Designing a Minibinder Against a Dirigent Protein, Round by Round

The target is a dirigent protein from Fragilariopsis cylindrus.

Target sequence: MMFHYYAVLAIAALSCSSTRFGVVNAQIVGQFSLEFTAVFKPAGIAQKLFTELSDPETSILQGSILSTSGLIYDPNNVAIKEVAGQFAGGVQPFLNPPDISADGTIDGQCTATSVNEEEGKILAHSCFFNICAIEADDCINFYSGSPFVYAPALDQNQLPPSYPGTIIGGTGVFEGIEGSVEVITVAGREFTSQTSSSGDIAQRIFLNTNFEFLERRKI

Starting binder, the first baseline: MPRRFTDDEMERMLRLMRMSHRHFPDQFRNAAGEPFTEEDWEELRRDYAALQLPSGKARFVRKDEA

Folding the sequences together gives this model.
Amino acid sequence: MMFHYYAVLAIAALSCSSTRFGVVNAQIVGQFSLEFTAVFKPAGIAQKLFTELSDPETSILQGSILSTSGLIYDPNNVAIKEVAGQFAGGVQPFLNPPDISADGTIDGQCTATSVNEEEGKILAHSCFFNICAIEADDCINFYSGSPFVYAPALDQNQLPPSYPGTIIGGTGVFEGIEGSVEVITVAGREFTSQTSSSGDIAQRIFLNTNFEFLERRKI
Amino acid sequence: MPRRFTDDEMERMLRLMRMSHRHFPDQFRNAAGEPFTEEDWEELRRDYAALQLPSGKARFVRKDEA
């Protein structure tokens, strides 16, 4: 009996060439993660400032609204390259291939929550974003507090640090989604003009979600 | 009550998972403990259904056991 037990174990170990069973008893290591690269063109970024009630020539940055509309790509289809000119970070995004279709859309609304009015600088935004797949109403809504700024004229040549956020919810296949977000700005627009900026903003967006893909085990 | 994904929802979810897998290749491990192969992705598409739980979790189950 022991003599055959060793031989059976050896055969079972070799027979566990598990590629023939594929995903049976497969497991997810960690939480389900998503990663996108968002690209915002200048035309997809609009800012609305307030003015003083008693002085309409004085703009107020605090509480001003930034509206964003951009496209979502697989990160492997967006290269970040050094460029000449005065773009924040010294880089710009390039599609690869150049005519690749977007995987989705991203729309956001940001409120300026920290400013230096005297220097005319917005230091931080509080933002809500909605990412949707192109083909359906599969959307993820998230909040991200952001120190990213529009490049106000003359001195905003650095990219903002990465910042965390939280998934508020989702629709379609994302209904009931929860999790965390990290946003990393990897390219910024021209920082020498506030009103006619060129260049794209690119952000890598990481989501760690509550989706778990565990196979049900039989008892 | 869990909601079963339609075939279109399943295809969209699998496309997102495969895109995520390219950046996190160890995220999904097959029964051999290896990252998913093209055959594993095809098996998942062909032989499994996805259930969306009220808590937001998605769970894959074999169609013949669902």

Nothing here was measured at the bench: the structures, and every effect on binding, are computed predictions.

1. Problem: Two mutations enter together, Arg12 to Ala in the binder's first helix and Ala31 to Thr in the loop after it. In the baseline, Arg12 lies against the target's Ala136 and forms a salt bridge with the target's Asp138, while Ala31 only grazes the target's Ala26. What happens to predicted binding? Solution: The pair is predicted to be deleterious, so the baseline is unchanged. The model finds no reliable placement for the variant, so there are no new contacts to compare. One plausible factor is that Ala carries no charge and cannot pair with Asp138, but the two mutations were not separated.

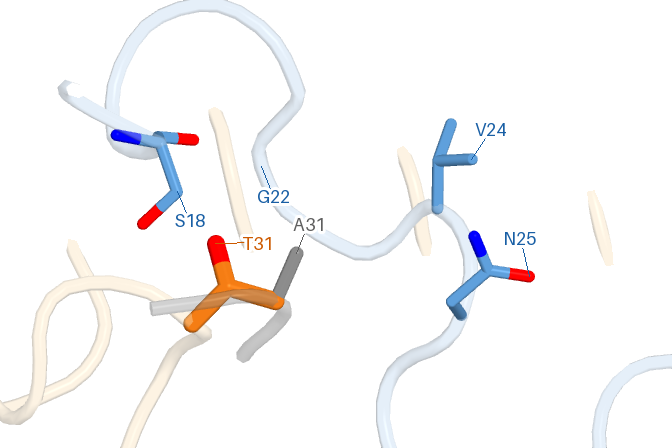
Ala31 to Thr, with the old side chain in gray, the new one in orange and target residues Ser18, Gly22, Val24 and Asn25 in blue; the variant is laid onto the earlier design's pose. In every panel, a dashed line is a polar contact in that particular model; the text follows the consensus of the predictions, so the two can differ.

2. Problem: Arg29 to Leu, in the loop after helix 1, comes with Ala58 to Ile in the binder's second strand. Arg29 shares a backbone-to-backbone hydrogen bond with the target's Gln27, and Ala58 sits on the target's Phe211 and Phe213. Does the pair help? Solution: Together these mutations are predicted to be beneficial, and both join the baseline. Ile58 still covers Phe211 and Phe213, and its backbone now hydrogen-bonds with the backbones of the target's Glu212 and Leu214. Leu29 makes only slight contact with the target's Gln27 and Val29. A larger nonpolar side chain probably suits the two target phenylalanines, though the share owed to each mutation is unknown.

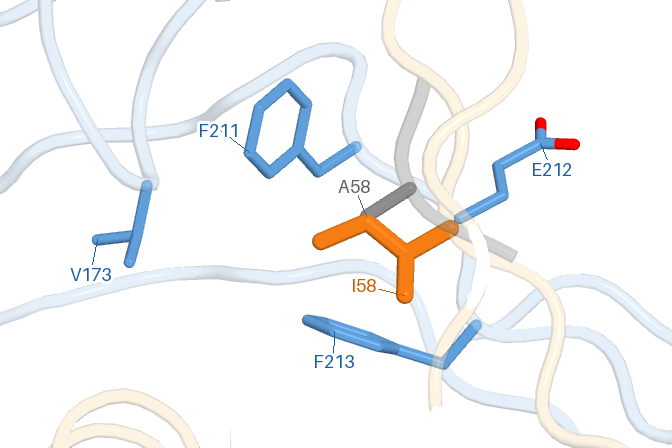
Ala58 to Ile, shown with target residues Val173, Phe211, Glu212 and Phe213.

3. Problem: Val61, near the end of strand 2, rests against the target's Arg216. It becomes Ile, which is one carbon larger. How much should that matter? Solution: Very little: the mutation is predicted to be neutral, and Val61 stays in the baseline. Ile61 keeps no lasting contact with the target. The two side chains are both nonpolar and close in size, which may be why the exchange counts for so little.

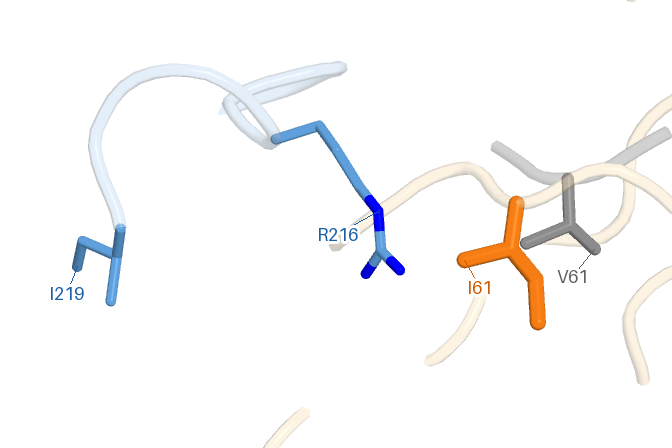
Val61 to Ile, shown with target residues Arg216 and Ile219.

4. Problem: Arg3 to Leu, in the loop at the binder's start, is paired with Lys57 to Arg in strand 2. Arg3 only brushes the target's Gly172. Lys57 lies along the target's Glu212 and forms a salt bridge with it. Can Arg do the work of Lys here? Solution: The pair is predicted to be deleterious and is not kept. Arg57 preserves both the packing and the salt bridge with Glu212, so the contacts at that position do not explain the result. Leu3 has no steady contact. Elsewhere, the binder's Arg15 loses its salt bridge with the target's Asp103, and that lost charge pairing may contribute.

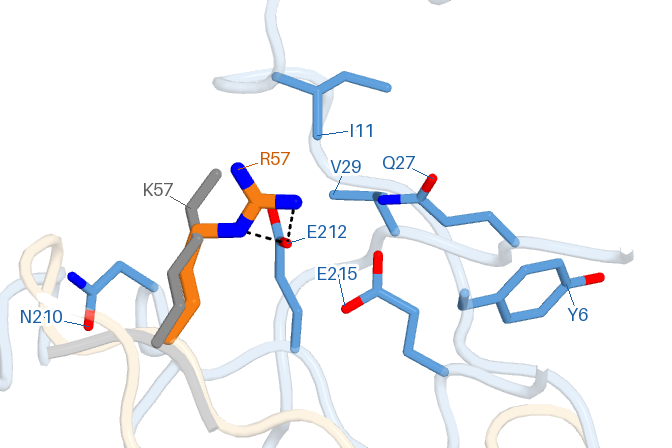
Lys57 to Arg, shown with target residues Tyr6, Ile11, Gln27, Val29, Asn210, Glu212 and Glu215.

5. Problem: Three mutations arrive at once: Arg12 to Val and Leu16 to Val in helix 1, and Gln27 to Leu in the following loop. Arg12 packs against the target's Ile134 and Glu135 and pairs with Asp138. Leu16 covers the target's Ile134 and Phe174. Gln27 packs on the target's Phe32 and Ser33, and its side chain hydrogen-bonds to the backbone of Ser33. What does a more nonpolar surface do? Solution: The set is predicted to be strongly deleterious, and the baseline stands. No dependable pose emerges, so the new contacts cannot be read. Val12 cannot form a salt bridge and Leu27 cannot hydrogen-bond through its side chain, so lost polar contacts are a reasonable suspicion, but no single mutation can be blamed.

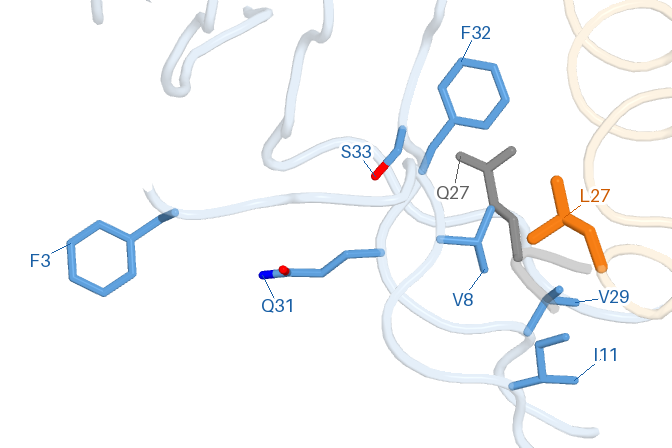
Gln27 to Leu, shown with target residues Phe3, Val8, Ile11, Val29, Gln31, Phe32 and Ser33.

6. Problem: Now Gln27 changes alone, to Pro. As before, the baseline Gln packs on the target's Phe32 and Ser33 and hydrogen-bonds through its side chain to the backbone of Ser33. Is Pro acceptable at this loop position? Solution: This mutation is predicted to be deleterious, and Gln27 remains. The model gives no trustworthy placement, so there is no new contact pattern to inspect. Pro lacks the polar amide side chain of Gln, which probably costs the hydrogen bond to Ser33.

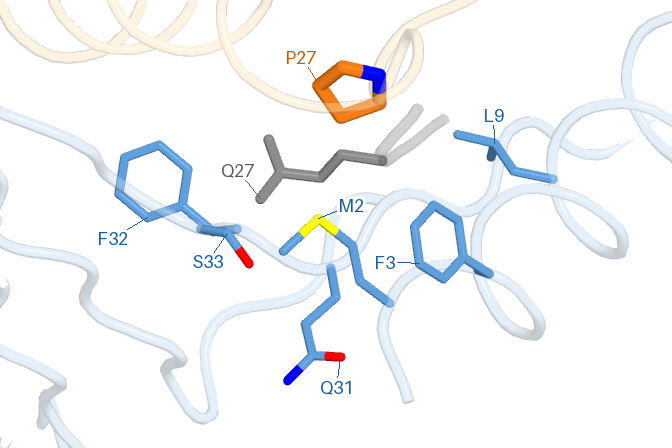
Gln27 to Pro, shown with target residues Met2, Phe3, Leu9, Gln31, Phe32 and Ser33.

7. Problem: Pro25 lies in the same loop but has no steady contact with the target. It is replaced by Leu. Can a residue that touches nothing still matter? Solution: Apparently so, since the mutation is predicted to be deleterious and Pro25 is retained. Leu25 makes no steady contact either, but the whole pose shifts. The binder's Arg12 no longer packs on the target's Ile134 and Glu135, and Arg15 loses its salt bridge with Asp103. In exchange, Arg3 gains a hydrogen bond to the backbone of the target's Gly172, and Gln52 packs on Phe211. The effect seems to be indirect, perhaps through the lost charge pairing.

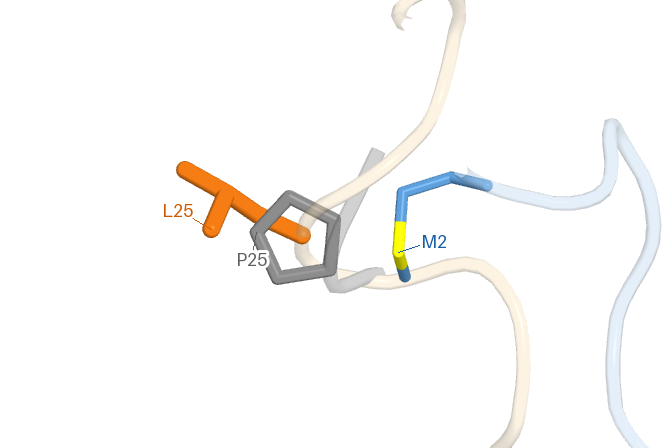
Pro25 to Leu, shown with target residue Met2, with the old binder laid onto the new pose.

8. Problem: Leu44, in the binder's second helix, has no steady contact with the target. It mutates to His, exchanging a nonpolar side chain for a polar one. Does this position have anything to offer? Solution: It does: the mutation is predicted to be beneficial, and His44 enters the baseline. The new side chain packs against the target's Glu215 and forms a hydrogen bond with it. A polar His is likely a better neighbor for an acidic residue than Leu, which has no hydrogen-bonding group in its side chain.

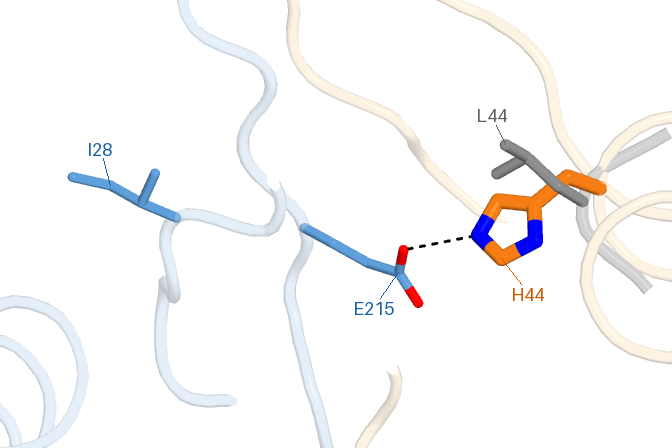
Leu44 to His, shown with target residues Ile28 and Glu215.

9. Problem: Leu16, in helix 1, packs on the target's Phe32, Ile134 and Phe174. It is cut back to Ala, a much smaller nonpolar residue. Does the interface suffer? Solution: On the contrary, the change is predicted to be beneficial, and Ala16 is carried forward. Ala16 still touches the same three target residues. Nearby, Arg12 gains a salt bridge with the target's Asp137, and Arg15 gains one with Glu135 plus a hydrogen bond to the backbone of Ile134. Some packing by the binder's Glu9, Met17 and Phe28 is lost. A smaller side chain may simply fit this surface with less crowding.

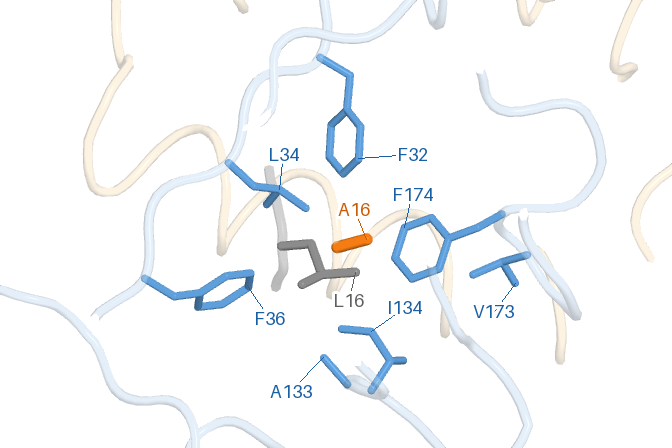
Leu16 to Ala, shown with target residues Phe32, Leu34, Phe36, Ala133, Ile134, Val173 and Phe174.

10. Problem: Three loop mutations come together: Pro2 to Ala, Phe5 to Met and Phe24 to His. Neither Pro2 nor Phe5 has steady contact in the current baseline, whereas Phe24 packs on the target's Ser33, Leu34 and Glu35. What does the set do? Solution: As a group they are predicted to be beneficial, and all three are kept. His24 gives up the packing and hydrogen-bonds to Glu35, while Ala2 and Met5 still make no steady contact. The binder's Gly56 also gains a backbone-to-backbone hydrogen bond with Glu212. The polar match between His24 and acidic Glu35 may help, but the set does not show which mutation matters.

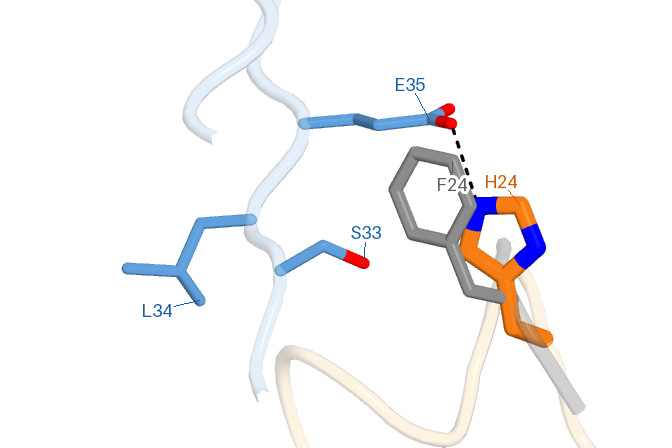
Phe24 to His, shown with target residues Ser33, Leu34 and Glu35.

11. Problem: Glu9 to Asp in helix 1 is combined with Ser55 to Lys and Gly56 to Val, both in the loop between the binder's strands. Glu9 barely reaches the target's Val173, Ser55 skims Asn210, and Gly56 shares its backbone hydrogen bond with Glu212. Will the trio be tolerated? Solution: It is predicted to be strongly deleterious, and none of it is kept. The model cannot place the variant with confidence, so the contacts offer no explanation. Val is bulkier than Gly and might disturb the loop, but the other two mutations could be responsible as well.

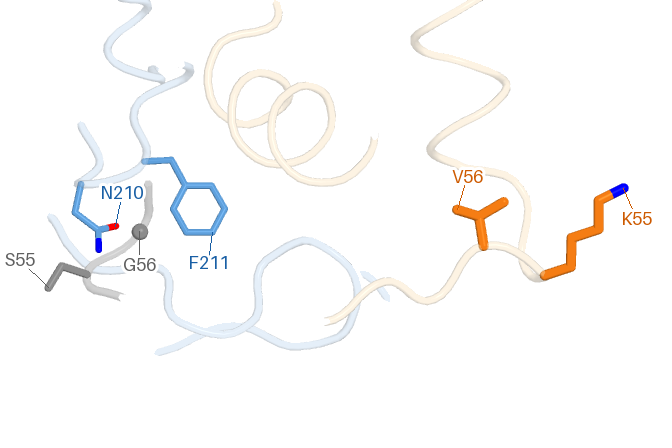
Gly56 to Val and Ser55 to Lys, shown with target residues Asn210 and Phe211, the variant laid onto the earlier design's pose.

12. Problem: Ser20, toward the end of helix 1, packs on the target's Phe32 and hydrogen-bonds through its side chain to the backbone of Ser33. It becomes Met, which is larger and nonpolar. Does extra packing pay for the change? Solution: No; the mutation is predicted to be strongly deleterious, and Ser20 stays. Met20 does touch more of the target, reaching Phe32, Ser33 and Leu34, but its side chain cannot replace the hydrogen bond to Ser33. That loss is the likeliest reason.

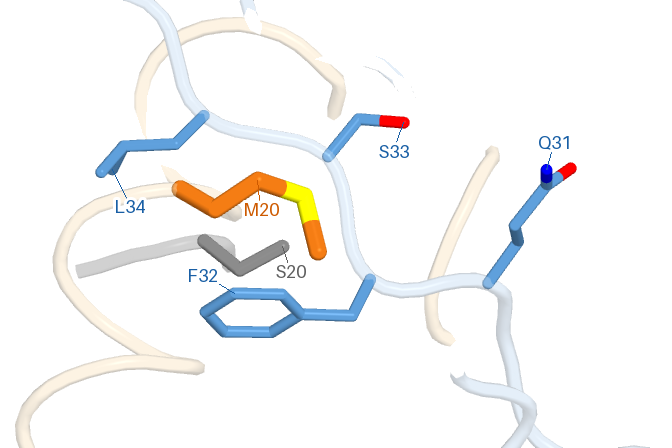
Ser20 to Met, shown with target residues Gln31, Phe32, Ser33 and Leu34.

13. Problem: Gln52 to Lys, in the binder's first strand, is joined by Val61 to Ile in the second. Gln52 hydrogen-bonds through its side chain to the backbone of the target's Glu175. Val61 now has no steady contact. What does the pair achieve? Solution: The two are predicted to be beneficial together, and both enter the baseline. The Lys52 side chain hydrogen-bonds to the backbones of both Val173 and Glu175, while Ile61 still makes no steady contact. Since Val61 to Ile was neutral on its own in an earlier baseline, Lys52 is the more likely contributor, though this is not proven.

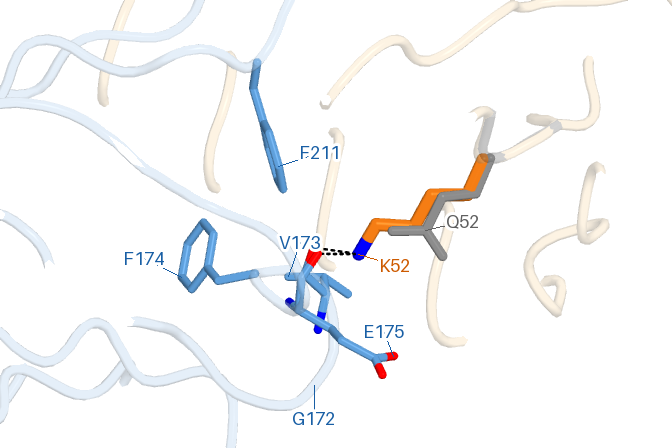
Gln52 to Lys, shown with target residues Gly172, Val173, Phe174, Glu175 and Phe211.

14. Problem: Ala16, in helix 1, packs on the target's Phe32 and Phe174. It mutates to Leu, the residue the starting binder had here. With the surroundings now altered, which side chain fits? Solution: Leu16 is predicted to be strongly deleterious, so Ala16 remains. Leu16 packs on Ile134 and Phe174, but Arg15 loses its salt bridge with Glu135, and Arg12 no longer packs on Val173. The larger side chain probably crowds this part of the interface, in line with the earlier change from Leu to Ala.

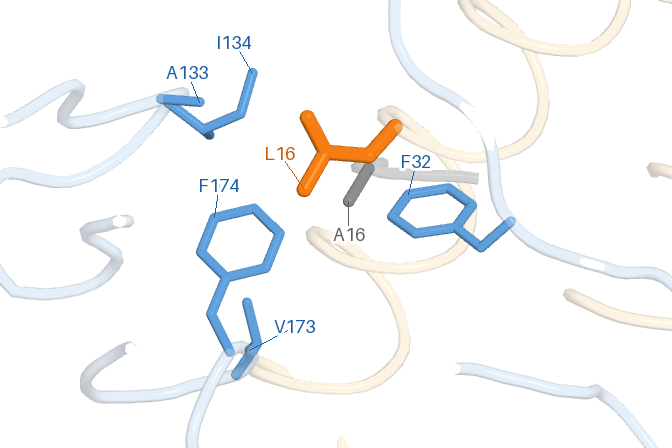
Ala16 to Leu, shown with target residues Phe32, Ala133, Ile134, Val173 and Phe174.

15. Problem: Phe28, in the loop after helix 1, packs on the target's Val29, Gly30, Gln31 and Phe213. It is replaced by Pro. Can the smaller ring stand in? Solution: The mutation is predicted to be strongly deleterious, and Phe28 is kept. No reliable pose is found, so the replacement contacts are unknown. Pro is smaller and not aromatic, so it probably cannot cover the same surface.

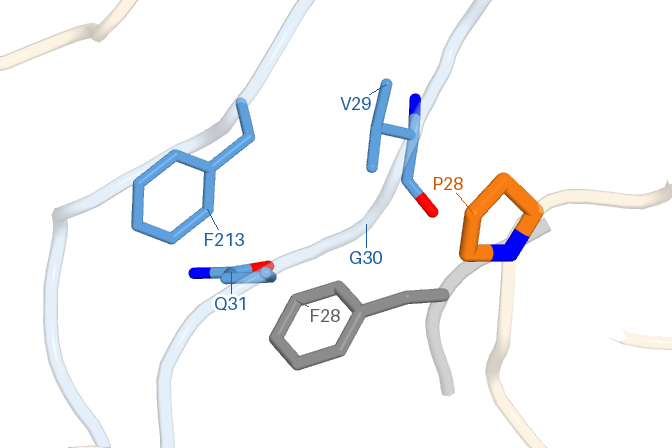
Phe28 to Pro, shown with target residues Val29, Gly30, Gln31 and Phe213, the variant laid onto the earlier design's pose.

The best design is therefore the baseline from round 13. It carries Pro2 to Ala, Phe5 to Met, Leu16 to Ala, Phe24 to His, Arg29 to Leu, Leu44 to His, Gln52 to Lys, Ala58 to Ile and Val61 to Ile, and its predicted binding is far better than that of the starting binder.

Final binder: MARRMTDDEMERMLRAMRMSHRHHPDQFLNAAGEPFTEEDWEEHRRDYAALKLPSGKIRFIRKDEA

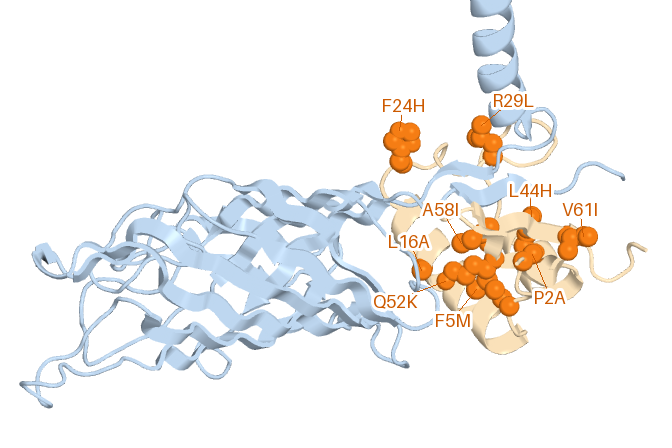
The whole final complex, with the target in pale blue, the binder in pale orange and the side chains that differ from the start as orange spheres.

What does this target want from a binder? The predictions favor a first helix that is small and polar where it meets the target closely. Position 16 wants Ala rather than Leu, a preference seen in both directions, and position 20 wants Ser, whose side chain reaches the backbone of the target's Ser33. Arg12 pairs with Asp138 and Arg15 with Glu135; replacing Arg12 with Ala or Val did poorly, but always alongside other mutations.

In the loop that follows, Gln27 should keep its hydrogen-bonding side chain and Phe28 its aromatic bulk. Pro25 is best left alone even though it touches nothing.

The target's acidic residues favor polar or positively charged partners. His44 suits Glu215, and Lys57 pairs with Glu212. Arg57 kept that pairing, but in a losing combination, so its own effect is unclear. Lys52, which reaches the backbones of Val173 and Glu175, and Ile58, which covers Phe211 and Phe213, both look favorable, although each arrived with a partner. The case for His24 is weaker, since it was one of three mutations and makes no notable contact in the final model.

What to avoid is bulk at position 16, a nonpolar side chain in place of Ser20, and Pro at positions 27 or 28. Changes around Gly56 call for caution, because the one combination that altered it fared very badly. Position 61 matters little: Val and Ile were predicted to be equivalent when compared alone.